# Fitting a minibinder to a bacterial DNA repair protein

A phenylalanine sits near the end of a helix, its ring part of a surface that also includes tryptophan, tyrosine and proline. That surface belongs to our target, a bacterial methylated-DNA--[protein]-cysteine S-methyltransferase, which repairs DNA by moving a methyl group onto one of its own cysteines.

Target sequence: MNKEITVGHYLSPLGLIEVVGGEDAVYSICFVDDEDKKDSKLSDPVKDGLQQLNEYFFEGRKTFDFSFSLNSASTTFSKSAWSVAAAIPYGETVSYAHLAREVGNPRACRAVASAMAYNRLLIVIPCHRVIASDGSLSGYRGGVWRKKWLLEYERRMFFL

Starting binder, 64 residues: MFYKYLEQFFEILKFMAANNPEAKKLVDEFKEEVKKEHPEDELTEDFRKEFNEFMKEFAKIMEQ

Predicted starting complex, target first:
């Protein structure tokens, strides 16, 4: 088998995070209820992802530099939306309309919202930083309460 | 320092639970447990597991 998938877990303040990846990159980061599968060997990108998530929550890390892949995006549009979202700075927010303009299609707000709803690389692709123009949170794959928490956390830590 | 970041977590949770007495009580009780059971200024695996269970209960109460 040329590409071995490994699964690691990190017990974050917001609950259990599952990191899935191979030797080349992390493929997904999501919140899960339980450790249904746990590998004893973790690839280097998965190990790095777990470490940097801990650093984000507890050691002031604001950017991520481990290898991750956008290839889990189901469309090229979603991949573009995730790429643009990845550039949103720590502690800042943008609207869905703003993101639609950045991907080159100002009419694509609903498609951007869908791409954010299907974000498979939570936190690293910071869809929690994308909010409605009226300031409402609308949704988050990890639950709106986690989105609210992440936004408040980044706001407080940005100014400290 | 780990405890500086932990205080931020608790302040955010209390803010989110401002109108939910059950959730606020849970946060206050867990905060006291952490001071008693985890006095070191270091994030341990045992603490992470306890915090995860606490967060599951918090989320459940907040979604009622």
């Amino acid at each position: 088998m040329n590409k071995e998938i490994t699964v690691g877990h990190y017990l974050s303040p917001l609950g259990l995070i599952e990191v899935v990846g191979g030797e080349d990159a992390v493929y997904s980061i999501c919140f899960v209820d339980d450790e249904d599968k746990k590998d004893s060997k973790l690839s280097d990108p998965v190990k790095d992802g777990l470490q940097q998530l801990n650093e984000y929550f507890f050691e002031g890390r604001k950017t991520f530099d481990f290898s991750f892949s956008l290839n889990s995006a189901s469309t090229t549009f979603s991949k573009s939306a995730w790429s643009v979202a990845a550039a949103i700075p720590y502690g800042e927010t943008v609207s869905y309309a703003h993101l639609a303009r950045e991907v080159g299609n100002p009419r694509a707000c609903r498609a951007v919202a869908s791409a954010m709803a299907y974000n498979r690389l939570l936190i690293v692709i910071p869809c929690h930083r994308v909010i409605a123009s009226d300031g409402s949170l609308s949704g988050y794959r990890g639950g709106v309460w986690r989105k609210k928490w992440l936004l408040e956390y980044e706001r407080r830590m940005f100014f400290l | 320092m780990f405890y500086k970041y932990l205080e931020q977590f608790f302040e955010i949770l209390k803010f989110m639970a401002a109108n939910n007495p059950e959730a606020k009580k849970l946060v206050d009780e867990f905060k006291e447990e952490v001071k008693k059971e985890h006095p070191e200024d270091e994030l341990t695996e045992d603490f992470r597991k306890e915090f995860n269970e606490f967060m599951k209960e918090f989320a459940k109460i907040m979604e009622q």

Every structure and effect on binding described here is inferred by computation, not observed in an experiment. Each candidate carries substitutions chosen by a script and is compared with the template, the best design so far.

## 1. F2A

Q: What does trimming the binder's Phe2 to alanine do?

A: This loop residue has no contacts to assign, since the starting design cannot be reliably placed on the target. The candidate is more likely to bind, by the model, and becomes the template. Ala2 rests against the target's Phe58. Removing the ring may let the binder settle, though that is only a guess.

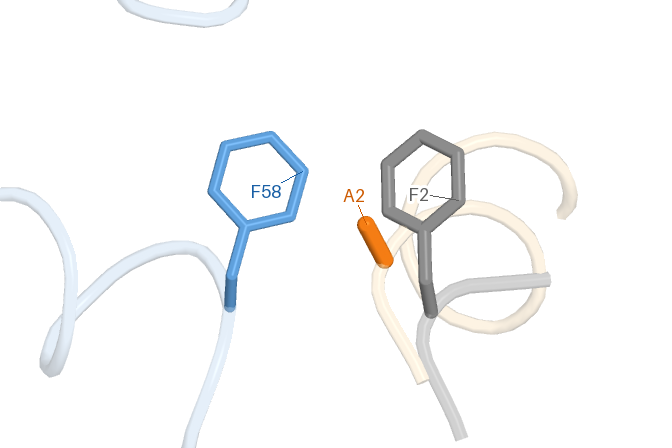
F2A beside target Phe58, with the old side chain gray, the new one orange and target residues blue. In every panel, a dashed line is a polar contact in that particular model; the text goes by what most predictions agree on, which may be fewer bonds.

## 2. F9L

Q: How does leucine compare with the binder's Phe9?

A: From the first helix, Phe9 touches the target's Pro13, Phe57, Phe58, Trp149 and Tyr153. The substitution is predicted to be damaging, and no dependable placement remains. Leucine is hydrophobic too, but probably lacks the size and flat face that suit this aromatic cluster.

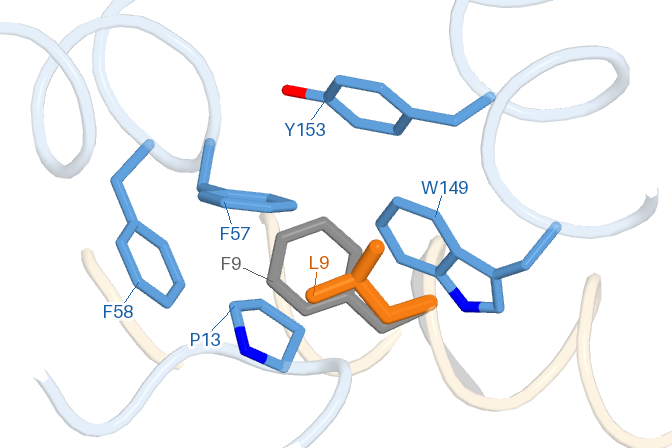
F9L with target Pro13, Phe57, Phe58, Trp149 and Tyr153.

## 3. F15L

Q: What about the same exchange at binder position 15?

A: Phe15, farther along that helix, lies against the target's Glu152. With leucine the design is less likely to bind, by the model, and its position becomes uncertain. The ring may cover the glutamate's carbon stem or support the binder's own fold.

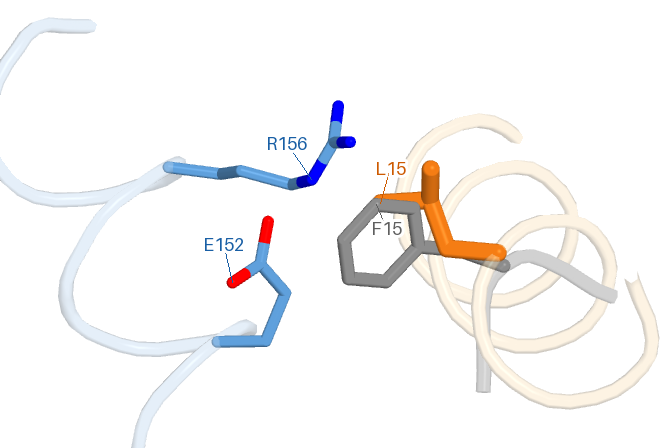
F15L near target Glu152 and Arg156.

## 4. Q8F

Q: What happens when the binder's Gln8 becomes aromatic?

A: Gln8, in the first helix, touches the target's Met157. Phenylalanine is predicted to be tolerated, scarcely changing the outlook, so the template stays. The ring reaches target Tyr153 and Arg156 as well as Met157. Meanwhile, binder Tyr5 gains a hydrogen bond to the target's Phe58 backbone but leaves Glu59 and Tyr153, so gains and losses may cancel.

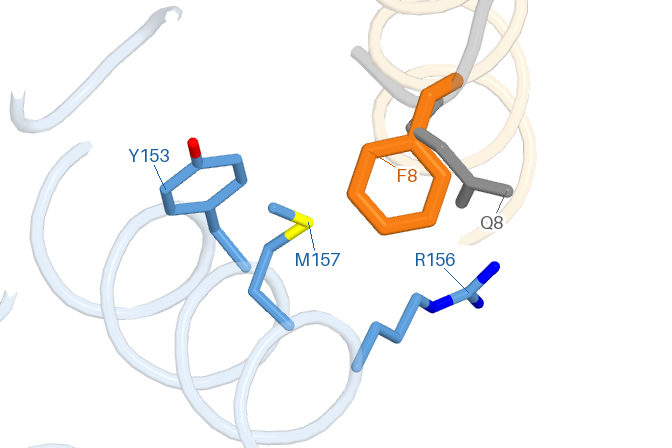
Q8F with target Tyr153, Arg156 and Met157.

## 5. L6E + I12F

Q: How does a new charge combine with a new ring in the binder's first helix?

A: Leu6 has no lasting target contact, while Ile12 nestles among the target's Trp149, Glu152, Tyr153 and Arg156. The pair is predicted to be severely damaging, leaving no trustworthy arrangement. Phenylalanine could crowd the site, or glutamate could unsettle the binder's fold; this candidate cannot distinguish the two.

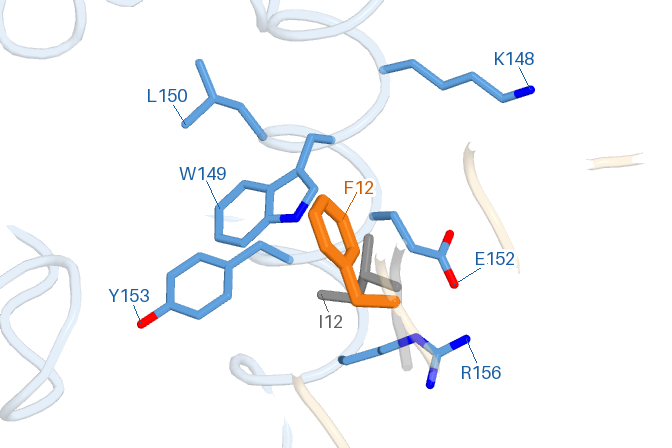
I12F, laid onto the earlier design's pose, with target Lys148, Trp149, Leu150, Glu152, Tyr153 and Arg156.

## 6. N52Y

Q: What does tyrosine do in place of the binder's Asn52?

A: Asn52, in the third helix, touches Leu11 on a target strand. The candidate is about as likely to bind as the template, by the model, and is not carried forward. Tyr52 keeps Leu11, adds target Gly15 and Leu16, and hydrogen-bonds to the Asp33 backbone. There seems to be room here, but the wider reach brings no clear predicted benefit.

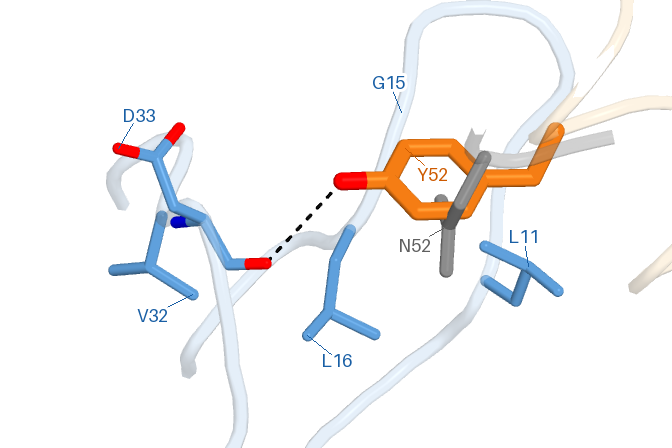
N52Y with target Leu11, Gly15, Leu16, Val32 and Asp33.

## 7. Y5P + A59V

Q: What follows from proline at binder position 5 and valine at 59?

A: Tyr5, early in the first helix, touches the target's Phe58, Glu59, Tyr153 and Met157; Ala59, in the third, touches Trp145. Together the substitutions are predicted to be highly advantageous, and this becomes the template.

Pro5 keeps only Phe58, and Val59 stays on Trp145. Binder Tyr3 now meets target Phe58, Glu59 and Gly60, while binder Phe9 loses Phe57. Proline often suits the start of a helix and may make room for Tyr3, and valine offers the tryptophan more hydrophobic surface. Neither can be credited alone.

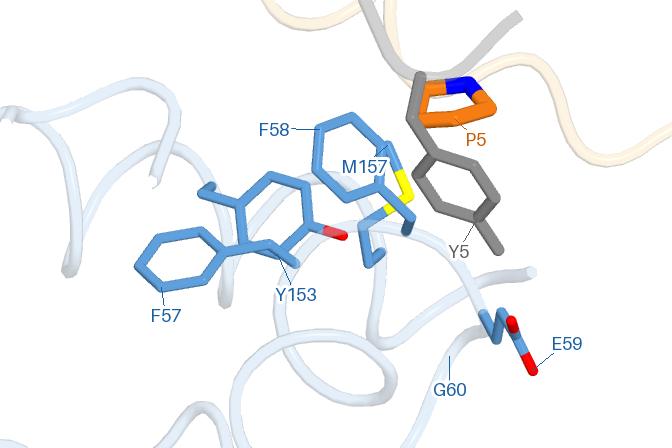
Y5P with target Phe57, Phe58, Glu59, Gly60, Tyr153 and Met157.

## 8. Q8E + I12V

Q: How do two modest changes in the binder's first helix play out?

A: Gln8 touches the target's Met157, and Ile12 meets Trp149, Glu152, Tyr153 and Arg156. By the model, this candidate is far less likely to bind, and it finds no reliable placement. Glutamate puts a charge near a hydrophobic side chain, while valine removes a carbon from a well-surrounded position. Either or both could be responsible.

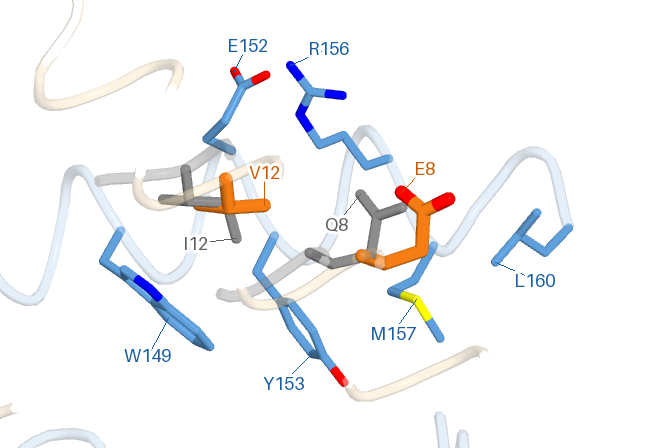
I12V and Q8E with target Trp149, Glu152, Tyr153, Arg156, Met157 and Leu160.

## 9. Y3L + F9W

Q: What if the binder loses one aromatic ring and enlarges another?

A: Tyr3, in a loop, touches the target's Phe58, Glu59, Gly60 and Met157, hydrogen-bonding to Tyr153 and the Gly60 backbone. Phe9 contacts target Pro13, Phe58, Trp149 and Tyr153. The combination is predicted to be very damaging.

The binder shifts, and Leu3 makes no persistent contact. Trp9 touches target Leu11, Pro13 and Phe58, away from Trp149 and Tyr153. The missing tyrosine, the bulkier ring or both may drive the movement.

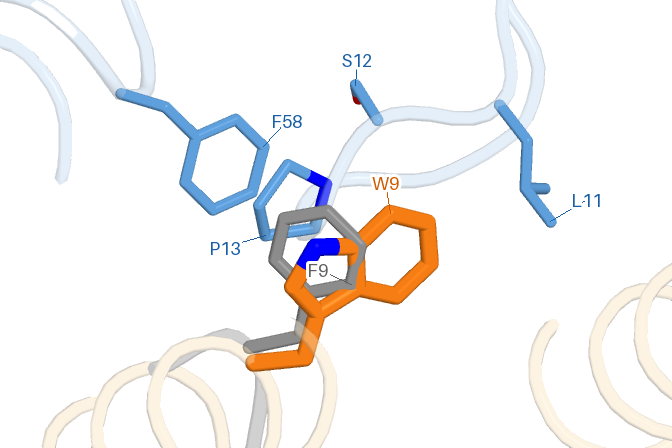
F9W with target Leu11, Ser12, Pro13 and Phe58, the old binder laid onto the new pose.

## 10. R48K + K49I

Q: What comes of changing neighboring basic residues in the binder's third helix?

A: Arg48 hydrogen-bonds to the target's Asn54, while Lys49 only grazes Leu11. The model makes this candidate much less likely to bind. It sits differently, with Lys48 against target Leu11 and Ile49 making no regular contact. Lysine keeps the charge but may not reproduce arginine's hydrogen-bonding geometry, although K49I could also contribute.

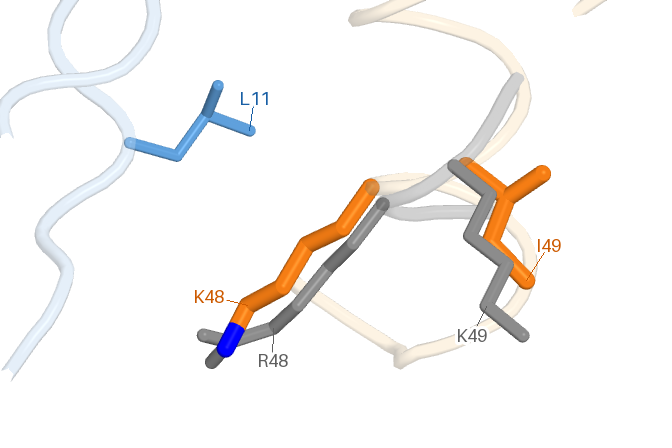
R48K and K49I near target Leu11, the old binder laid onto the new pose.

## 11. F9Q

Q: How does a polar side chain fare at binder position 9?

A: Phe9 lies among the target's Pro13, Phe58, Trp149 and Tyr153. Glutamine is predicted to be severely damaging, and the model can no longer place the binder with confidence. An amide is probably a poor partner for these rings. Together with the leucine result, this suggests that shape matters alongside hydrophobicity.

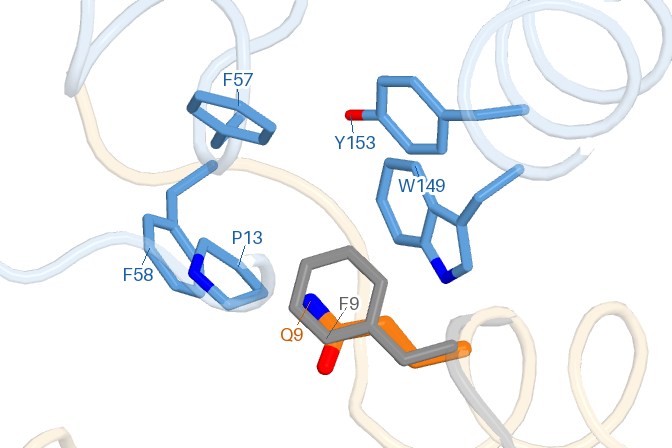
F9Q, laid onto the earlier design's pose, with target Pro13, Phe57, Phe58, Trp149 and Tyr153.

## 12. Y3R

Q: What does arginine do in place of the binder's Tyr3?

A: Tyr3 spans target residues Phe58 to Gly60 and Met157, with hydrogen bonds to Tyr153 and the Gly60 backbone. The candidate is far less likely to bind, by the model.

Arg3 finds no stable partner. Binder Phe9 gains target Leu14 but loses Phe58 and Tyr153, and binder Arg48 loses its bond to Asn54. Tyrosine's ring and hydroxyl, which both arginine and leucine lack, may hold the wider interface in register.

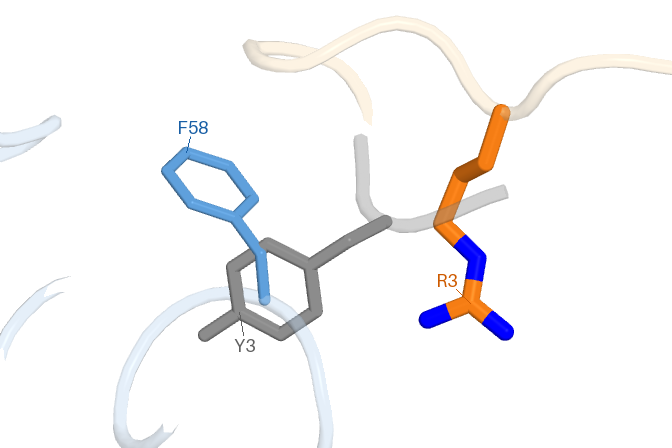
Y3R near target Phe58, the old binder laid onto the new pose.

## 13. E63D

Q: What is the effect of shortening the binder's Glu63?

A: Near the end of the third helix, Glu63 just brushes the target's Trp145. Aspartate is predicted to be highly damaging. Asp63 has no consistent target contact, and binder Asn52 loses a hydrogen bond to the target's Gly15 backbone. Aspartate is less suited to helices, but the contacts do not readily explain so large an effect.

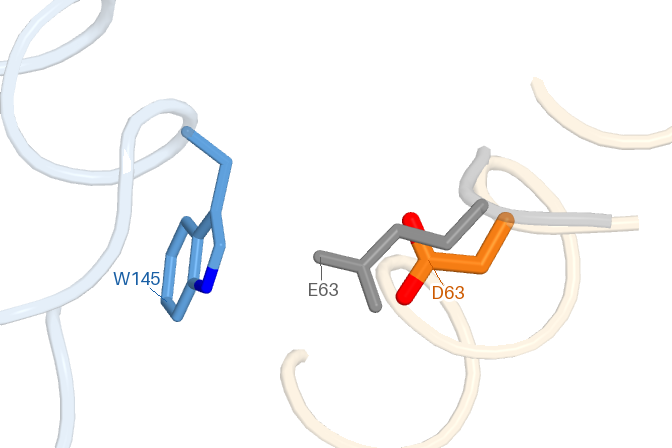
E63D near target Trp145.

## 14. Q8V

Q: How does valine compare with the binder's Gln8?

A: Glutamine here touches the target's Met157. The substitution is predicted to be advantageous, and the candidate becomes the template. Val8 contacts both Tyr153 and Met157, while binder Tyr3 no longer rests on target Gly60. A compact hydrophobic group may suit this spot. Phenylalanine also reached both residues without a gain, though on an earlier template, so contact alone is not the explanation.

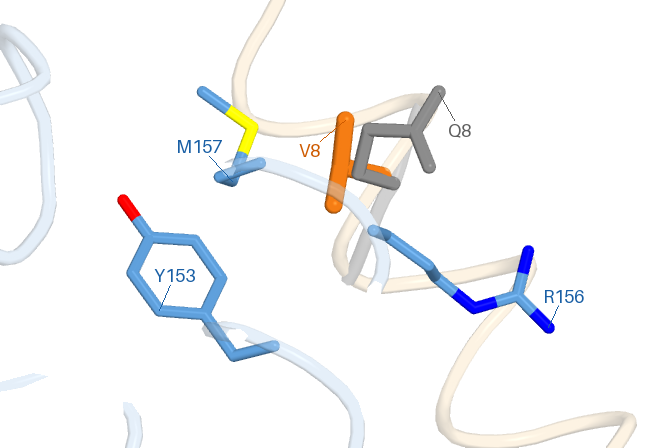
Q8V with target Tyr153, Arg156 and Met157.

## 15. R48A

Q: What happens when the binder's Arg48 is cut back to alanine?

A: Arg48 hydrogen-bonds to the target's Asn54 and leans on Phe58. The resulting design is less likely to bind, by the model. Ala48 touches target Leu11 instead, as lysine did. Arginine's reach and hydrogen-bonding tip probably both help here.

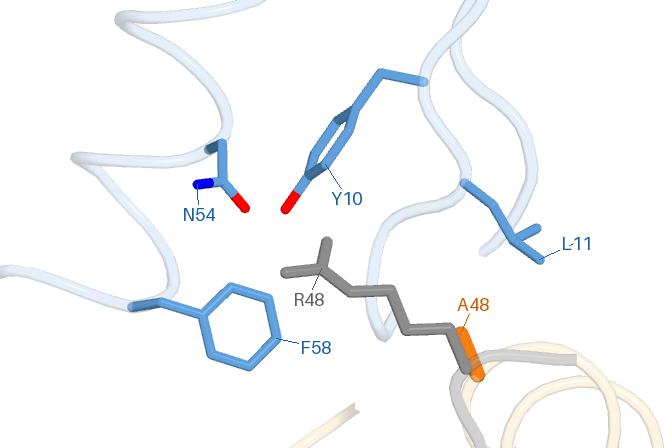
R48A with target Tyr10, Leu11, Asn54 and Phe58.

## 16. I12V + N52S

Q: What results from shrinking the binder's Ile12 and Asn52 together?

A: Ile12 contacts the target's Trp149, Glu152, Tyr153 and Arg156. Asn52 touches Leu11 and, in this template, hydrogen-bonds to the backbones of Ser12 and Gly15. The pair is predicted to be very damaging.

Val12 loses Arg156, which binder Val8 picks up, and Ser52 keeps Leu11 without the hydrogen bonds. Binder Tyr3 also loses a bond to the target's Phe57 backbone. Both shorter side chains may fall short of their partners. I12V appears in two poorly faring candidates, but never alone.

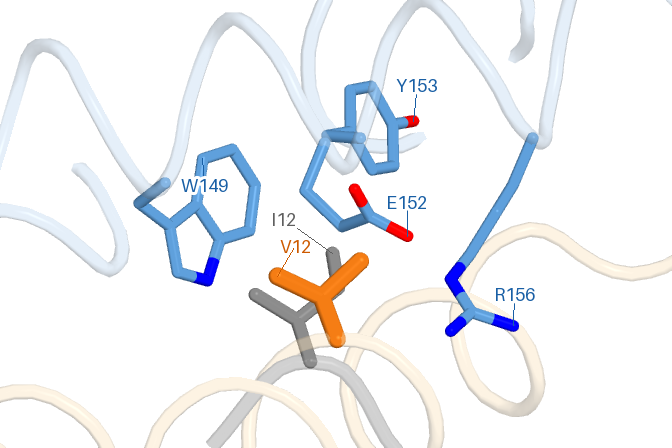
I12V with target Trp149, Glu152, Tyr153 and Arg156.

## What the target wants

The best design is candidate 14, carrying F2A + Y5P + Q8V + A59V. By the model, it is far more likely to bind than the starting design, and its interface is confidently predicted.

Final binder: MAYKPLEVFFEILKFMAANNPEAKKLVDEFKEEVKKEHPEDELTEDFRKEFNEFMKEFVKIMEQ

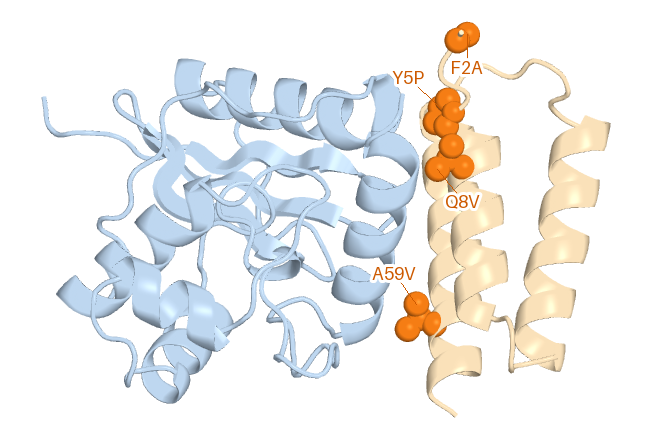
The final complex, with the target pale blue, the binder pale orange and side chains that differ from the start as orange spheres.

The predictions favor a binder that gathers around the target's Phe58 and covers Trp149 and Tyr153. Binder position 9 prefers phenylalanine between these rings. Position 3 prefers tyrosine, which hydrogen-bonds to target Tyr153 and the Phe57 backbone. A compact valine suits position 8, and phenylalanine suits 15. Isoleucine at 12 and proline at 5 belong to the best arrangement, though they were only varied in pairs.

In the binder's third helix, the predictions favor Arg48 reaching the target's Asn54. Binder Asn52 bonds to the target backbone, although tyrosine was tolerated earlier. Binder Met16, Met55 and Val59 cover target Trp145, Phe51 meets Pro13, and Leu43 joins the group around Phe58; their individual contributions are untested.

The predictions argue against giving up the rings at binder positions 3, 9 and 15, or shortening Arg48 or Glu63. They also give no reason to add bulk merely to touch more of the target.